The target was a bacterial BolA family transcriptional regulator, and the binder was a 113-residue nanobody. All structures and binding effects here are model predictions, and experiments might show something different.

Target sequence: MTFGEIRERIERELGEGTKAHIEGMPGVTADHVQGLIVSPQFEGKTMIACHRMVMQLFNTEIASNELHAFTFKTFTPEQYEQQFQQISVPGKG

Starting design: DVQLQASGGGSVQAGGSLRLSCVASQNIAGAFSVGWYRQVPGSQRERVALIILSQIKYAGSVEGRFTISRDNAKNSIYLQMNNLKPEDSAVYYCRADADRDYWGQGTQVTVSS

Here is the predicted structure of the unmutated complex.
Amino acid sequence: MTFGEIRERIERELGEGTKAHIEGMPGVTADHVQGLIVSPQFEGKTMIACHRMVMQLFNTEIASNELHAFTFKTFTPEQYEQQFQQISVPGKG
Amino acid sequence: DVQLQASGGGSVQAGGSLRLSCVASQNIAGAFSVGWYRQVPGSQRERVALIILSQIKYAGSVEGRFTISRDNAKNSIYLQMNNLKPEDSAVYYCRADADRDYWGQGTQVTVSS
């Protein structure tokens, strides 16, 4: 799959307000995919549940090894703003 | 665990330049974000410059004066600081957000009038 195809499926399937940033991992081959996904659909969910919501969109491609290495982080819009504006002392993830 | 070591701080007169370096003990090329923060005693640590995937963001007070870069082959993050002002005086911390948040120990920057 191309990076654009991955982004478009995520943004379509997770719906309104979802933004996905999909890129190759720096310094590795193009078959390693890295993502950062912001969606209101992650509100009230555990990190594991959010991860599953994304991974299930690609079950076929994972099974066929068409999507081989995909790592990503998930955020609500509020979590994204908090993470990348002002940050308190070390140890906050 | 990844250890980050920050260096390159020091004392400089206003208008001067410094280059900060941050070396990681392990490969951080896959980190989702890397960057520099600064802290004045009694205040919260504030964002100075971040690389988030391929996007670069700067605090408004440093835009046009500071440049963040990374060298993945050297596991290093840099901050070039030009036209320094007394209000830039702080302890500068590097950060890498990979499997968890990693912070450097800080390097002091002091800018005198």

Numbering runs sequentially along each chain rather than by an antibody scheme, and residues are the binder's unless assigned to the target.

The starting design lay across the target's strands. F32 in CDR1 rested on target G35, T71, F72 and K73. In CDR2, L53 covered target H21, E23 and Q34, S54 hydrogen-bonded to target E23, and L50 and I52 met the helical target residue F84. D97 in CDR3 formed a salt bridge with target K73. Each design was made from the baseline, the best design up to that point, and compared with it.

## Design 1: D97F

D97F probably left the binder holding the target much more tightly. The salt bridge to target K73 gave way to a ring lying against target F75, Q83 and F84. Elsewhere, F32 reached target L36, and Q55 lost a hydrogen bond to target H21. Covering the aromatic patch was apparently worth more than pairing charges. This became the baseline.

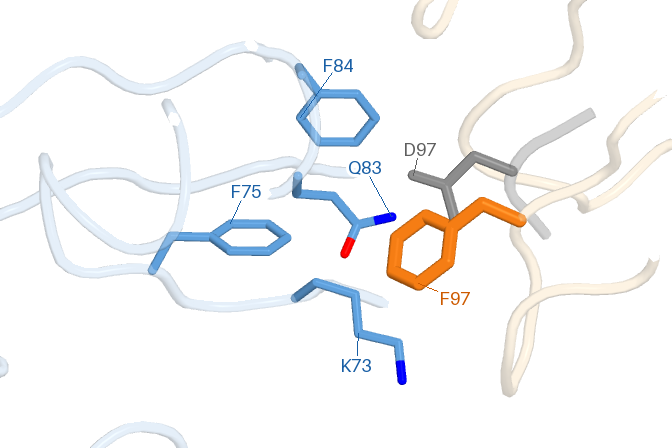
D97F with target K73, F75, Q83 and F84, showing the old side chain in gray, the new one in orange and target residues in blue. In every panel, a dashed line is a polar contact in that particular model; the description keeps to bonds found in a majority of the models.

## Design 2: D101L

In the computational screen, D101L was predicted to weaken binding. Both aspartate and leucine at this CDR3 position only grazed target Q83, so the contacts did not explain the loss. D101 stayed.

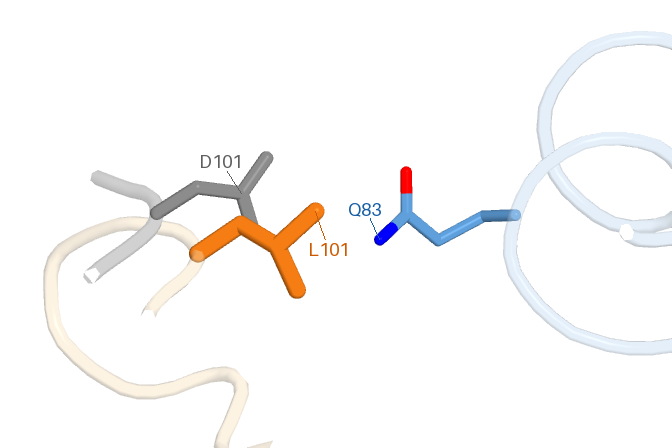
D101L beside target Q83.

## Design 3: R95Q

Per the model, R95Q probably boosted affinity. This CDR3 residue just brushed target Q83 before and after. Removing a positive charge may have helped, but no direct contact accounted for the gain. Q95 joined F97 in the baseline.

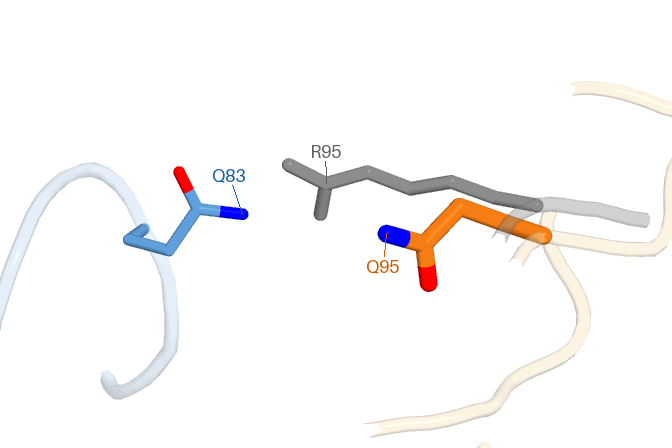
R95Q beside target Q83.

## Design 4: F32H and A98V

The F32H and A98V variant seemed, as modelled, to bind far less strongly than the baseline. F32 had spanned target Q34, L36, T71, F72 and K73, while A98 in CDR3 had skimmed target K73. The variant could not be placed reliably. A more polar ring at 32 was a plausible cause, but the mutations were not separated, and both were dropped.

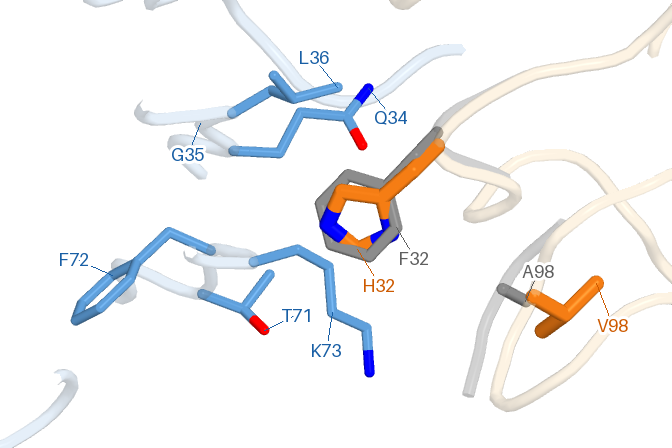
F32H and A98V with target Q34, G35, L36, T71, F72 and K73.

## Design 5: I52L and L53H

With I52L and L53H, interaction with the target was predicted to be strongly disfavoured. I52 had touched target F84, and L53 had lain over target H21, E23, Q34 and L36. No dependable complex emerged, and this pair alone could not show which mutation was responsible. Neither was kept.

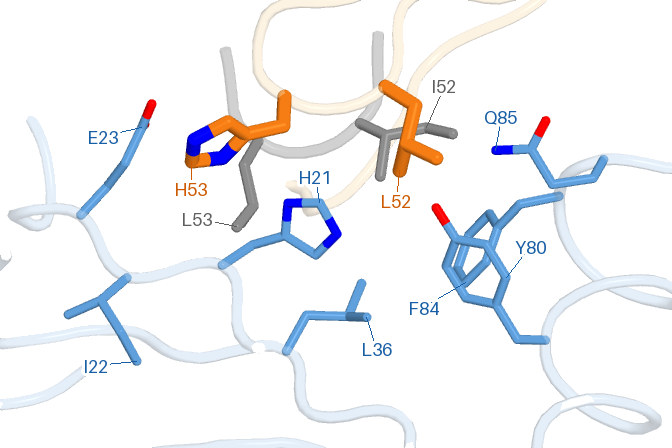
I52L and L53H with target H21, I22, E23, L36, Y80, F84 and Q85.

## Design 6: D99Q

D99Q probably left binding about as tight as before. Both residues at this CDR3 position hydrogen-bonded to target K73 through their backbone, which likely explained why the side chain mattered little. D99 stayed.

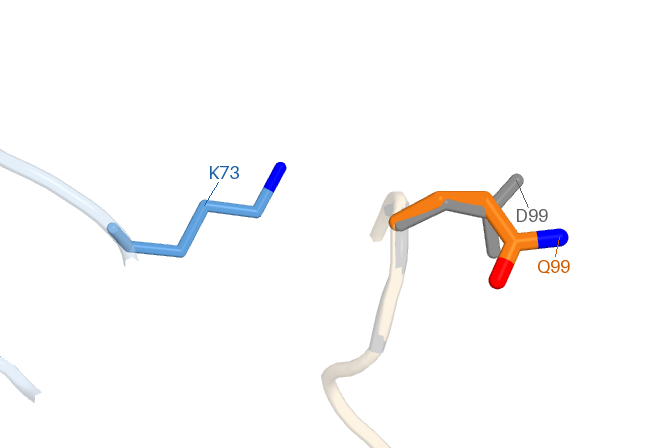
D99Q beside target K73.

## Design 7: L53H

The screen predicted that L53H alone would weaken binding sharply. Leucine's fit over target H21, E23, Q34 and L36 gave way to an uncertain placement of the whole binder. A flat, polar ring apparently could not replace the aliphatic side chain. This mutation was enough to account for design 5, leaving the effect of I52L unknown. L53 stayed.

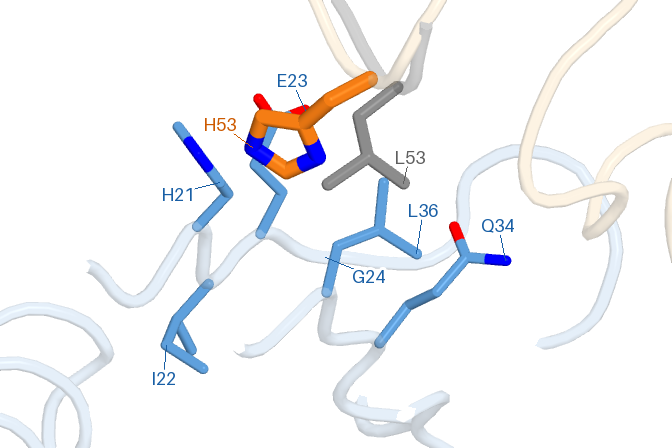
L53H, laid onto the earlier design's pose, with target H21, I22, E23, G24, Q34 and L36.

## Design 8: F97L

Per the model, F97L probably made little difference to affinity. Leucine lost the contact with target F75 but still met target K73, Q83 and F84. The position therefore seemed to need hydrophobic bulk more than an aromatic ring. F97 was retained.

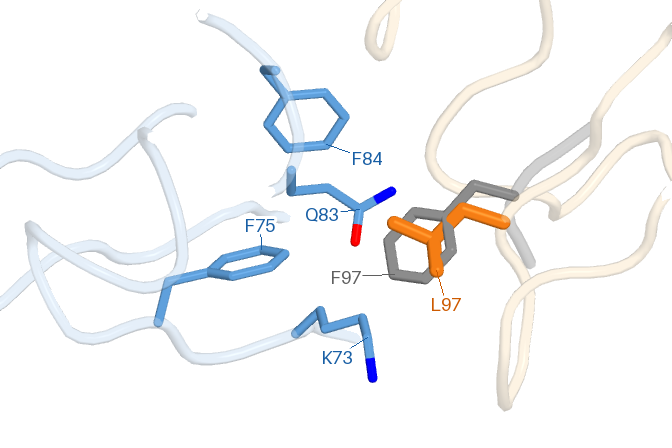
F97L with target K73, F75, Q83 and F84.

## Design 9: N27W and D101Y

The N27W and D101Y variant appeared in the model to bind much less strongly than the baseline. Position 27 in CDR1 had no lasting target contact with either residue. D101 hydrogen-bonded to target Q83 in this baseline, and tyrosine kept such a bond while also leaning on that residue. The binder moved on the target, but neither large ring could be singled out as the cause. Both were dropped.

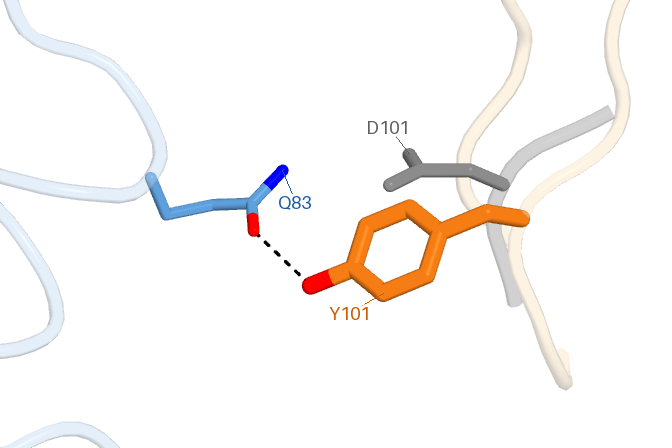
D101Y beside target Q83.

## Design 10: F97D

Under the reversion F97D, the modelled interaction was heavily disfavoured. The salt bridge to target K73 returned, as did the bond from Q55 to target H21, but position 97 no longer covered target F75, Q83 and F84. S33 also left target F84, and D101 lost its bond to target Q83. This supported the reading of design 1, and F97 stayed.

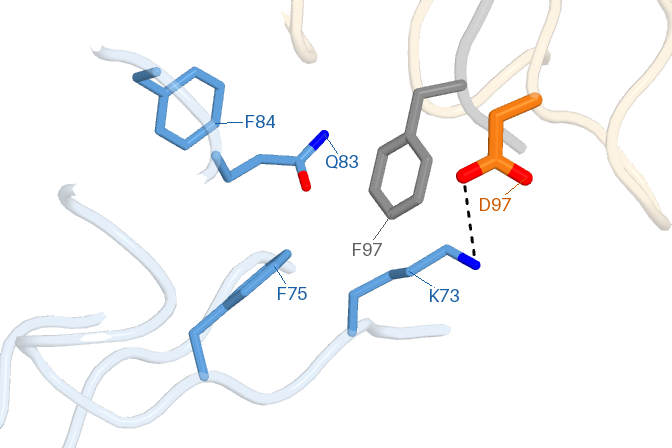
F97D with target K73, F75, Q83 and F84.

## Design 11: D101L

D101L, now on the Q95 background, probably loosened binding. Leucine could not make aspartate's hydrogen bond to target Q83 and hardly reached it, although F32 gained contact with target G35. Leucine had also fared worse in design 2, with no such bond to lose, so a general preference for a polar residue was the likelier explanation. It was not kept.

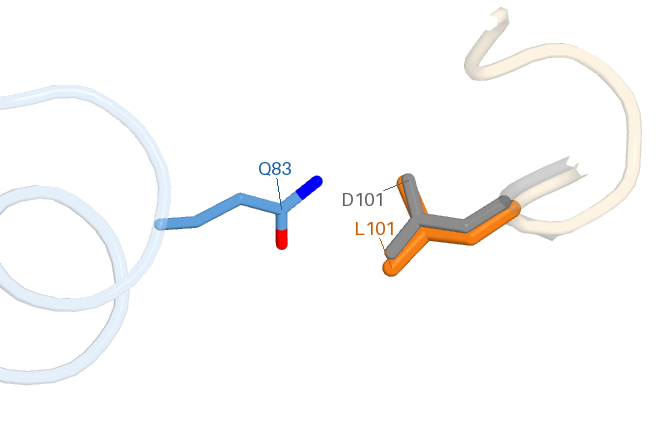
D101L next to target Q83.

## Design 12: A29S and I52E

In the screen, A29S with I52E was predicted to weaken binding greatly. A29 in CDR1 had only brushed target P26, whereas I52 had sat against target F84. The model found no trustworthy arrangement for the variant. A charge beside that aromatic ring was the more obvious suspect, though it was not tested alone. Both were dropped.

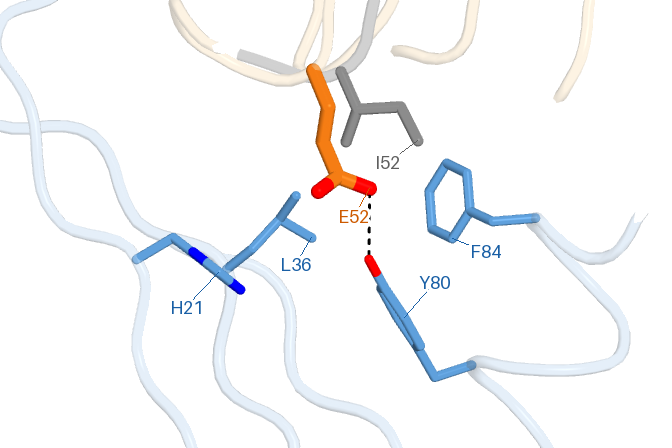
I52E with target H21, L36, Y80 and F84.

## Design 13: K57D and D101T

Per the model, K57D with D101T probably raised affinity. In CDR2, K57 had grazed target Q85, while D57 settled against target Q86 as the binder shifted position. The small, polar T101 preserved a hydrogen bond to target Q83. The gain could not be assigned to either mutation, and both entered the baseline.

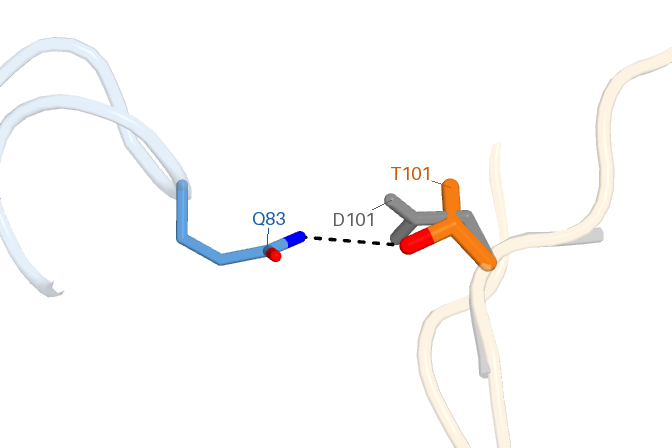
D101T beside target Q83.

## Design 14: L53F

The L53F variant was modelled as binding far less strongly than the baseline. Phenylalanine kept leucine's partners, target H21, E23, Q34 and L36, and added target G35, but F32 lost its contact with target L36. Together with L53H, this suggested that rings fitted the site poorly, here perhaps by crowding F32. L53 stayed.

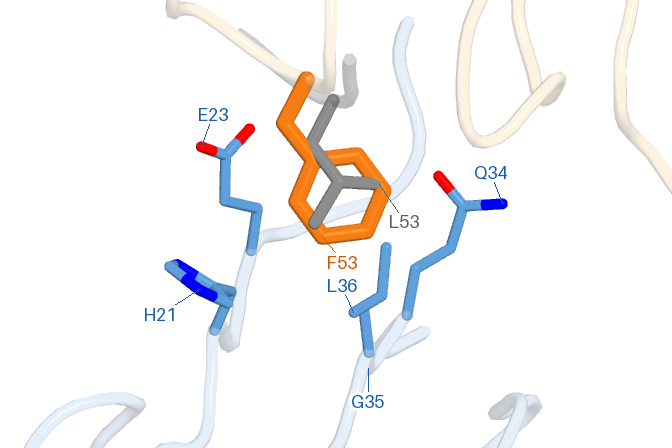
L53F with target H21, E23, Q34, G35 and L36.

## Design 15: F32V

Under F32V, the interaction was expected to be strongly disfavoured. Valine still touched target L36 and K73 but fell short of target Q34, T71 and F72. The backbone hydrogen bonds from G30 to target Q34 and from D99 to target K73 also disappeared, and a new bond from Y37 to the target F84 backbone did not compensate. The broad phenyl ring seemed to seat the surrounding loops, and it was retained.

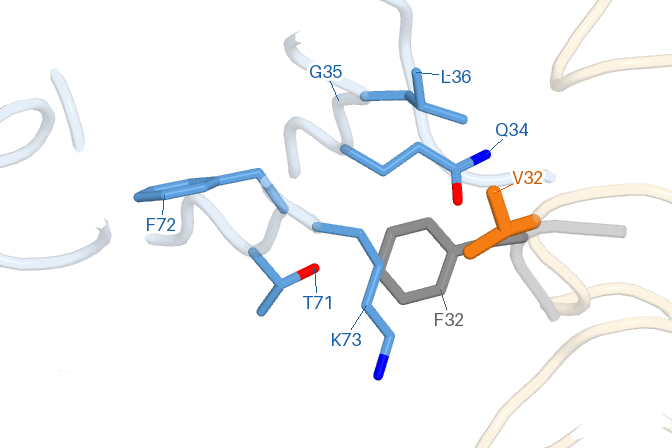
F32V with target Q34, G35, L36, T71, F72 and K73.

## Design 16: L50W

L50W probably left the binder gripping the target far less tightly. Leucine had nestled against target F84, but with tryptophan the complex could not be predicted with confidence. The indole was likely too bulky for the space. L50 stayed.

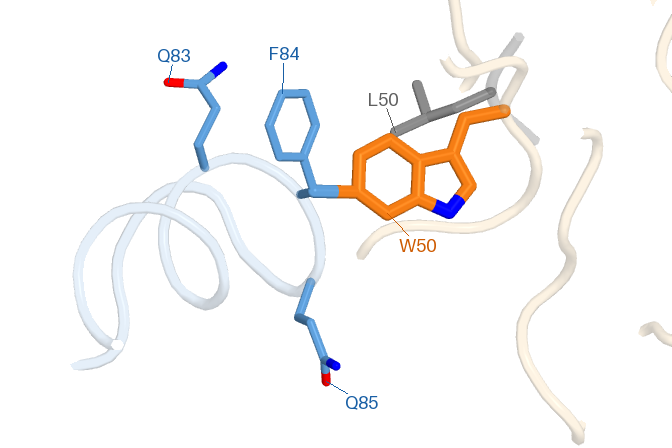
L50W with target Q83, F84 and Q85.

## Design 17: I52V

The screen predicted weaker binding for I52V. Valine still touched target F84, but being a carbon shorter it presumably filled the space beside the ring less completely. I52 stayed.

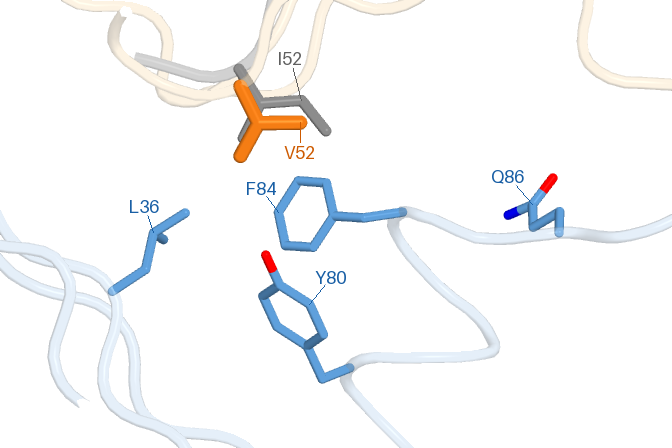
I52V with target L36, Y80, F84 and Q86.

## Design 18: F32V and T101D

Per the model, F32V with T101D probably lowered affinity greatly. Of F32's partners, V32 kept only target K73, while D101 bonded to target Q83 as threonine had. The binder slid, bringing R47 and L50 against target I87 and separating G30 and L53 from target Q34. F32V alone had already caused a large predicted loss, so little could be inferred about T101D. Neither was kept.

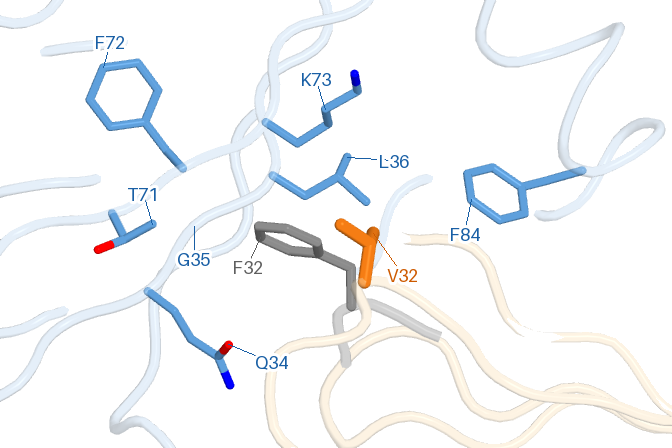
F32V with target Q34, G35, L36, T71, F72, K73 and F84.

## Design 19: L50M

The L50M variant seemed, by prediction, to bind less strongly than the baseline. Methionine maintained contact with target F84, but D99 lost its backbone bond to target K73. As with tryptophan, a longer side chain appeared to fit less well than compact leucine. L50 stayed.

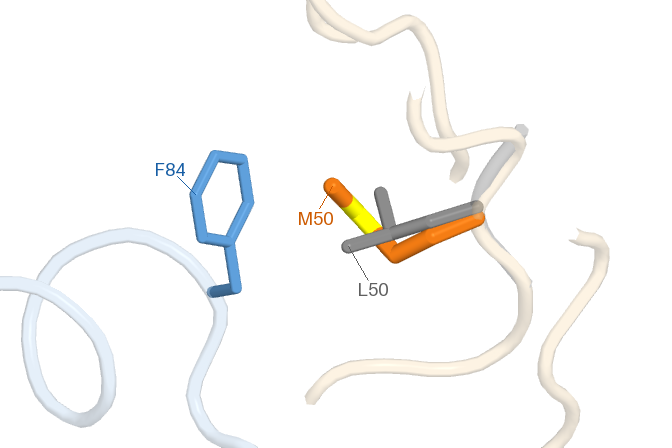
L50M beside target F84.

## What the predictions favoured

The best design overall was design 13, carrying K57D, R95Q, D97F and D101T. Its interface was modelled with confidence, and it was predicted to bind far better than the starting design.

Final design: DVQLQASGGGSVQAGGSLRLSCVASQNIAGAFSVGWYRQVPGSQRERVALIILSQIDYAGSVEGRFTISRDNAKNSIYLQMNNLKPEDSAVYYCQAFADRTYWGQGTQVTVSS

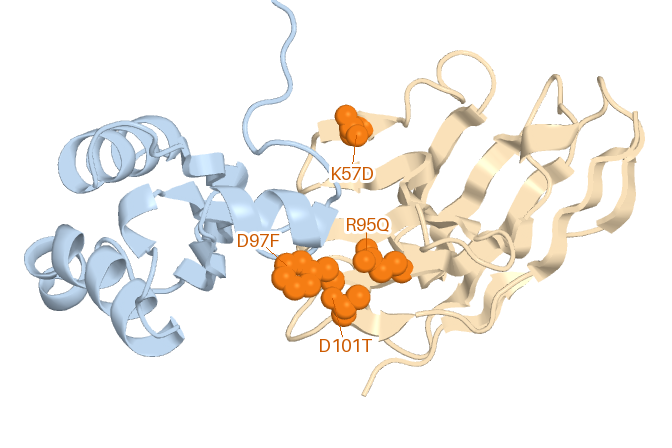
The final complex, with the target in pale blue, the binder in pale orange and side chains that differ from the start as orange spheres.

The predictions favoured close-fitting hydrophobic side chains at two sites. On the target's strands, F32 supplied a broad ring over target Q34, L36 and T71 to K73, with aliphatic L53 alongside. Around target F84, the preferred residues were L50, I52 and either phenylalanine or leucine at 97.

Polar contacts bordered these sites: G30 to target Q34, S54 to target E23, D99 to target K73, and framework Y37, R45 and R47 to target Q83 or Q85. Position 99 tolerated glutamine. The model preferred glutamine to arginine at 95 and a small polar residue at 101 near target Q83, with T101 and D57 supported only as a pair.

The changes to avoid, on these predictions, were shrinking 32 or 52, lengthening 50, putting a ring at 53 or leucine at 101, and trading hydrophobic contact at 97 for a salt bridge to target K73.